Target, a bacterial DUF559 domain-containing protein: MTDRIFNKNKTKEKRRSLRQKETEAEKITWNRLRGRKFMELKFRRQYSIGEYIVDFYCPELNLVVEIDGLIHFRKENREYDKVRTEFINSLGIKVVRFRNKEVLEDIDTVLAKLKDYISDKR

Starting nanobody binder, numbered sequentially along its chain: EVQLVESGGGLVQPGGSLRLSCAASGRTSSIFATGWFRQAPGKGRELVASINSGNGITYYPDSVEGRFTISRDNAKRMVYLQMNSLRAEDTAVYYCAAILRESYPLLFDYWGQGTQVTVSS

Nothing here was tested at the bench; every structure and every effect on binding is a computed prediction.

## Design 1: S50L

The binder's S50, in CDR2, hydrogen-bonds to the backbone of target S90. True or false: with S50L, predicted binding falls below that of the starting design?

True, and by a wide margin. The model finds no reliable placement for the binder. Leucine cannot make serine's hydrogen bond, and it probably needs more room than this spot offers. The starting design remains the running best.

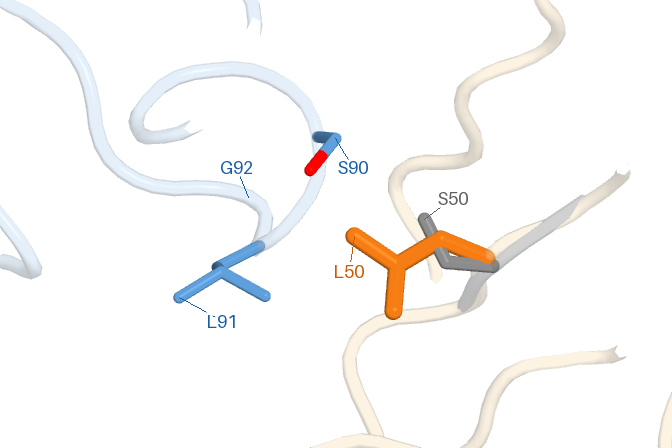
S50L laid onto the earlier pose near target S90, L91 and G92, with the old side chain gray, the new one orange and target residues blue. Dashes in these pictures mark polar contacts in a single prediction; the text follows the consensus of the predictions, so the two can differ.

## Design 2: L107P

In CDR3, the binder's L107 rests against target G50. After L107P, how well does the nanobody bind?

Far less well, the prediction says, so we keep leucine. No convincing complex emerges. Proline restricts the backbone, which may distort the neighboring binder residue L106 and its backbone hydrogen bonds to the target.

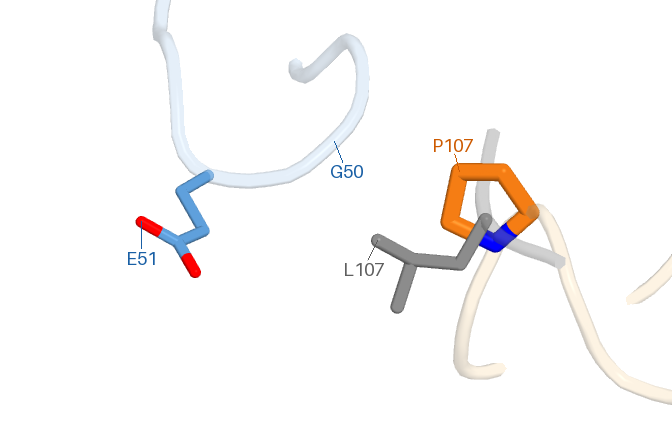
L107P laid onto the earlier pose, beside target G50 and E51.

## Design 3: L107E

Take the same leucine, still lying against target G50. Is L107E harmful or helpful to the complex?

Helpful, by prediction, and it joins the running best. Yet E107 only grazes G50, so added contact does not explain the gain. Perhaps this position is exposed to water, where a polar side chain is more comfortable than a greasy one.

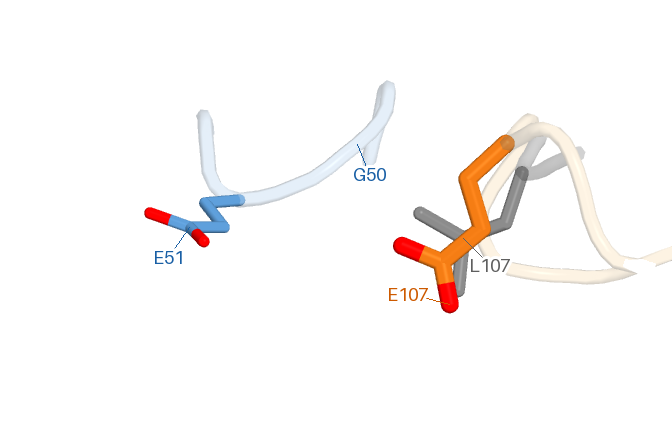
L107E beside target G50 and E51.

## Design 4: A33V

The binder's A33, in CDR1, makes no lasting contact with the target. True or false: with A33V, the nanobody no longer binds as well as the running best?

False; predicted binding improves, and we carry V33 forward. Valine reaches target L91, a helix residue already touched by binder I99 and F108. Its two extra methyl groups probably fill out the hydrophobic cluster around that leucine.

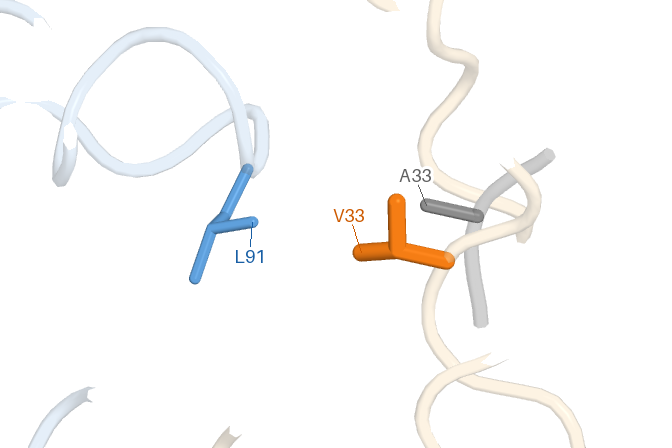
A33V next to target L91.

## Design 5: E102D

The binder's E102 sits in CDR3 without a consistent partner on the target. After E102D, how well does the nanobody bind?

About as well as before, according to the model, and E102 stays. Aspartate finds no regular partner either. Shortening a side chain that stays clear of the target, while keeping its charge, presumably changes little.

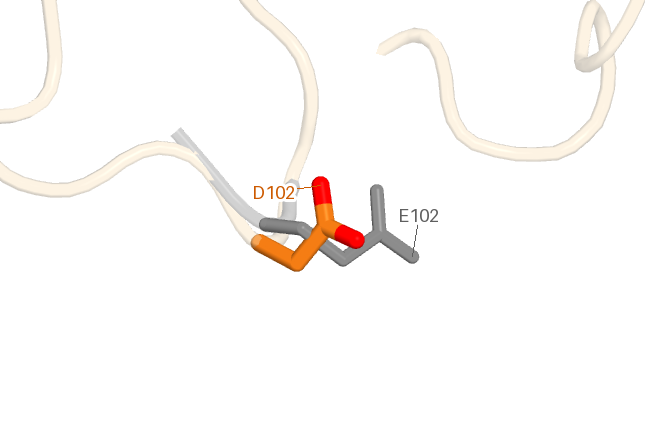
E102D, with no target residue near enough to be drawn.

## Design 6: F108Y

The ring of the binder's F108, in CDR3, leans on target L91. Does F108Y harm or help the complex?

It is predicted to help, and Y108 enters the running best. Tyrosine keeps the contact with L91 and shows no new hydrogen bond to the target, leaving the gain unexplained. One possibility is that the ring covers the leucine while the hydroxyl suits a watery edge.

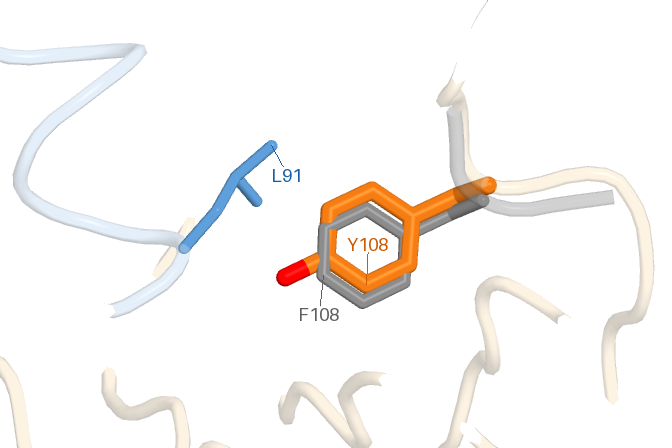
F108Y next to target L91.

## Design 7: F32T

In the running best, the binder's F32 in CDR1 lies against target I93. True or false: F32T weakens binding?

True, the model expects weaker binding, so F32 stays. Threonine leaves I93 and just brushes target N62. Binder N52 gains a hydrogen bond to N62 and contact with target G92, but binder Y104 loses its bond to the backbone of target S48, and binder L106 leaves target Y47. Threonine may be too small and polar to replace the ring.

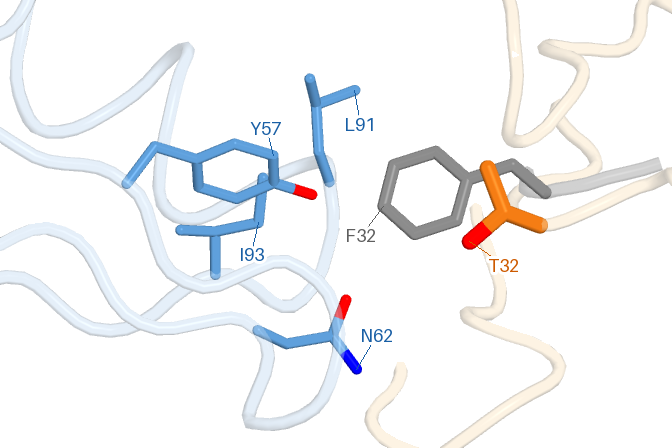
F32T among target Y57, N62, L91 and I93.

## Design 8: Y108D

Return to the binder's Y108, whose ring covers target L91. After Y108D, how well does the nanobody bind?

Much less well in the prediction, and we keep tyrosine. The binder no longer settles into a credible pose. Aspartate probably exacts two costs: it removes the ring that phenylalanine and tyrosine share, and it puts a charge beside a hydrophobic side chain.

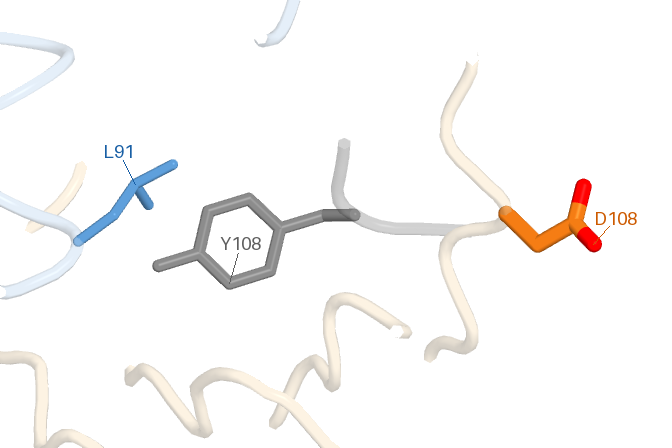
Y108D laid onto the earlier pose, near target L91.

## Design 9: L106F

The binder's L106, in CDR3, nestles against target Y47, I49 and Y57, while its backbone hydrogen-bonds to those of target S48 and G50. Is L106F harmful or helpful?

Harmful, the model suggests, so L106 stays. Phenylalanine touches the same three side chains, but the backbone bonds disappear. Binder P105 picks up contact with target G50, while binder Y108 loses target L91. The larger ring likely props the loop away from the target's strand, and backbone pairing needs close alignment.

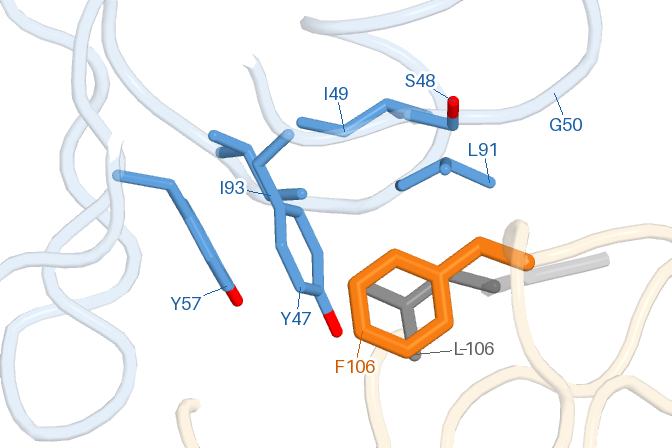
L106F among target Y47, S48, I49, G50 and Y57.

## Design 10: F32L

Consider again the binder's F32, resting on target I93. True or false: with F32L, the nanobody falls behind the running best?

False; predicted binding is about the same, and we keep F32. Leucine gives up I93 and skims target Y57 and N62. The N52 gains and Y104 loss seen with threonine recur, but L106 keeps its contact with target Y47, and binder S103 adds a backbone hydrogen bond involving that residue. Hydrophobic bulk at position 32 seems to matter more than touching I93 itself.

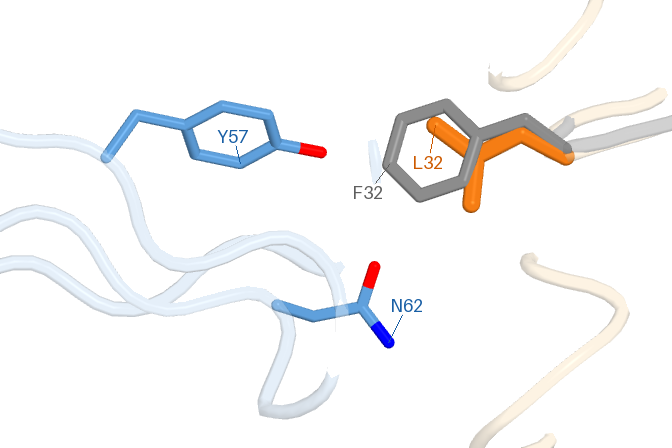
F32L near target Y57 and N62, with the old binder laid onto the new pose.

## Design 11: L106P

The binder's L106 meets target Y47, I49 and Y57 with its side chain, and target S48 and G50 with its backbone. After L106P, how well does the nanobody bind?

Far less well, by the model's estimate, and leucine stays. No trustworthy pose is found. Proline has no backbone NH to donate and little reach, so it probably undermines both the pairing and the packing.

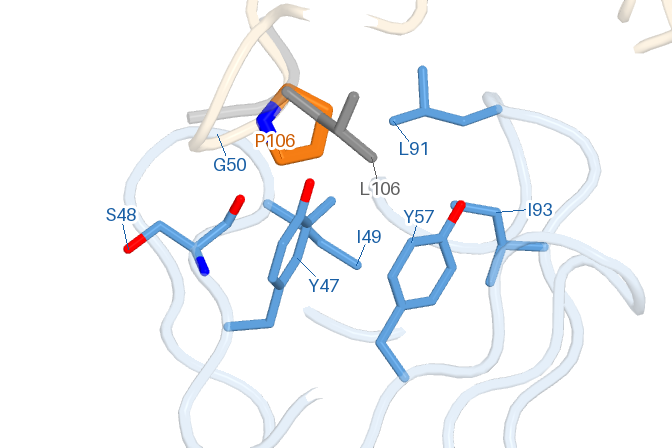
L106P laid onto the earlier pose, among target Y47, S48, I49, G50 and Y57.

## Design 12: E107D

The binder's E107 makes only glancing contact with target G50. Is E107D harmful or helpful to the complex?

Neither; it is predicted to be roughly neutral, and E107 remains. Aspartate sits more firmly against G50, while binder L106 loses contact with target Y47. These changes may offset each other, or both may simply be minor.

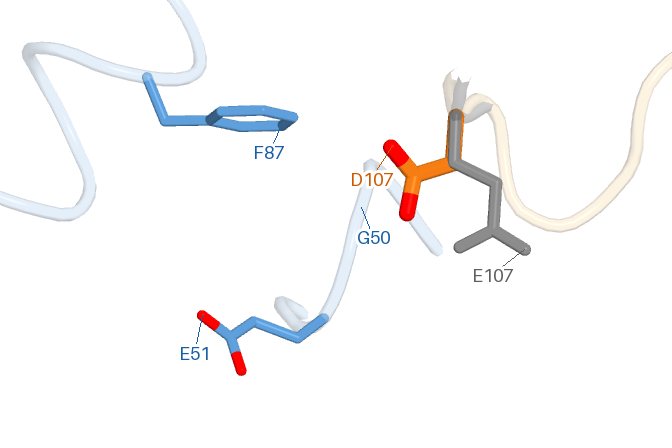
E107D near target G50, E51 and F87.

## Design 13: I99R

In CDR3, the binder's I99 presses against target L91. True or false: with I99R, the nanobody binds less well than the running best?

True, with a large predicted loss, so I99 stays. Arginine still touches L91 and adds hydrogen bonds to its backbone and to target N62. But the binder shifts: its F32 leaves target I93, and its N52 and N55 lose their bonds to the backbones of target L91 and G92. Accommodating a long, charged side chain here apparently costs more than the new bonds repay.

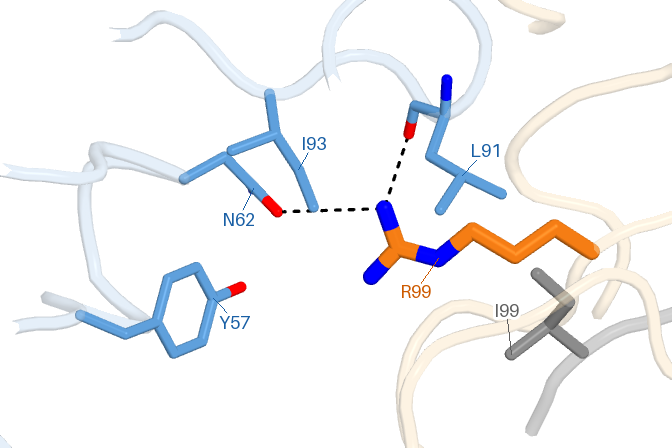
I99R among target Y57, N62, L91 and I93.

## Design 14: E107S

Go back to the binder's E107, which lightly brushes target G50. After E107S, how well does the nanobody bind?

Probably about as well as before, by the model's reckoning, and we keep glutamate. Serine makes the same faint contact. Since glutamate, aspartate and serine fare alike, the advantage over leucine likely comes from polarity, with no need for a negative charge.

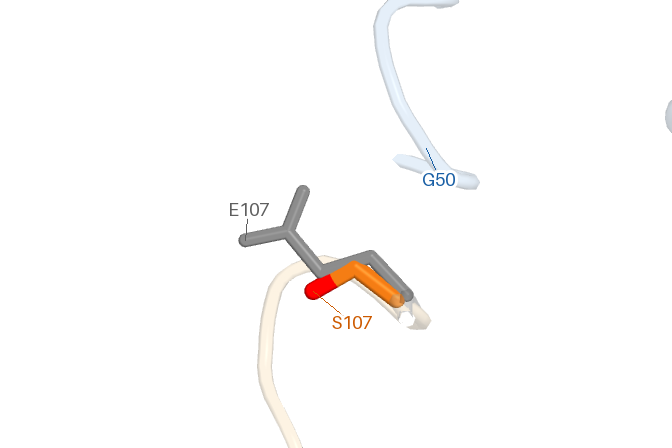
E107S beside target G50.

## Design 15: I57L

The binder's I57, in CDR2, lies over G92 in a target loop. Does I57L harm or help the complex?

Neither, as far as the prediction shows, and I57 is retained. Leucine covers G92 too. Glycine has no side chain to fit around, so two hydrophobic residues of equal size can plausibly do the same job.

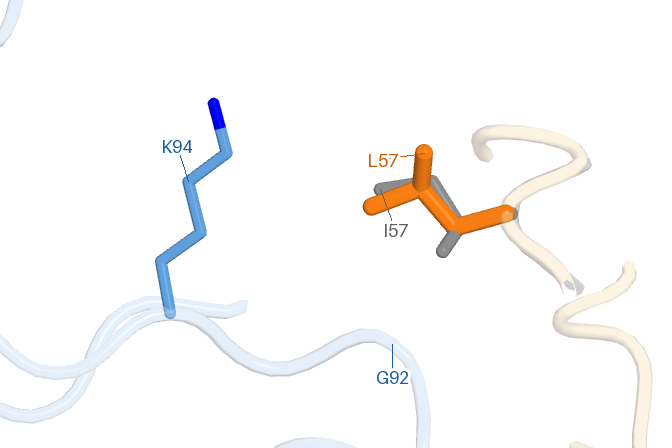
I57L near target G92 and K94.

## Design 16: Y104N

The binder's Y104, in CDR3, contacts target Y47 and S48 and hydrogen-bonds to both the backbone and side chain of S48. True or false: Y104N weakens binding?

False; modelled binding holds about level, and Y104 stays. Asparagine keeps only the Y47 contact. Elsewhere, binder N52 gains a hydrogen bond to target N62, and binder S103 gains a backbone hydrogen bond involving target Y47. These may compensate for the lost bonds.

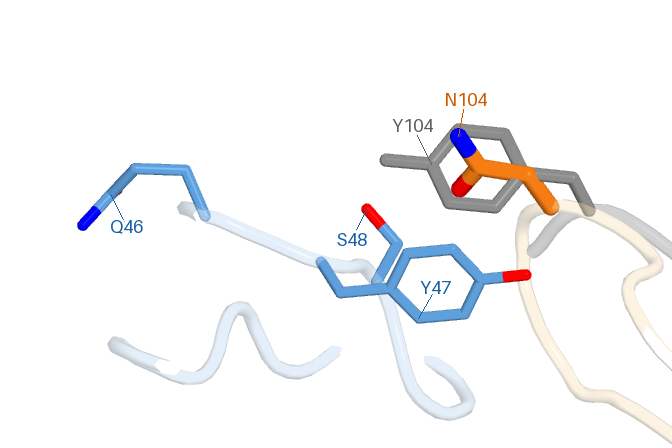
Y104N beside target Q46, Y47 and S48.

## What does this target want?

The best design overall carries A33V + L107E + F108Y. It is predicted to bind far better than the starting nanobody, with a confidently modelled interface.

Its sequence: EVQLVESGGGLVQPGGSLRLSCAASGRTSSIFVTGWFRQAPGKGRELVASINSGNGITYYPDSVEGRFTISRDNAKRMVYLQMNSLRAEDTAVYYCAAILRESYPLEYDYWGQGTQVTVSS

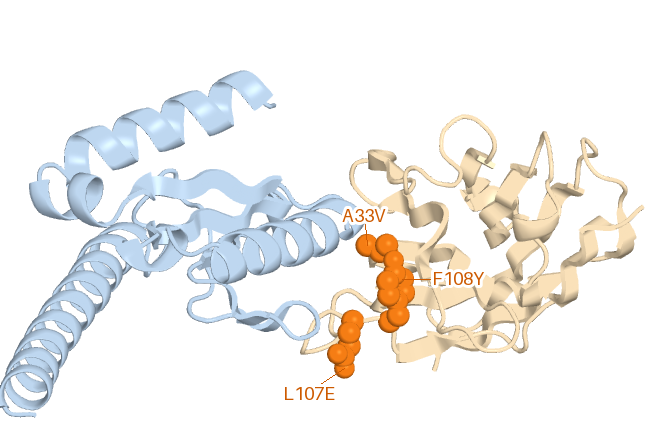
The final complex, with the target pale blue, the binder pale orange and side chains that differ from the start as orange spheres.

The predictions favor a binder that holds two patches. Around target L91, they favor a hydrophobic cluster of binder V33, I99 and Y108. Beside it, binder S50, N52 and N55 hydrogen-bond to the backbone of target S90, L91 and G92, though only S50 was varied. Along target Y47 to G50, they favor leucine at binder position 106, which fits the side chains while allowing the backbones to pair.

Elsewhere on the binder there is more freedom. Position 107 prefers a polar residue, 32 takes phenylalanine or leucine, 57 takes isoleucine or leucine, and 102 and 104 each tolerate the one mutation tried. The predictions argue against charge at 99 or 108, proline at 106 or 107, extra bulk at 50 or 106, and a small polar residue at 32.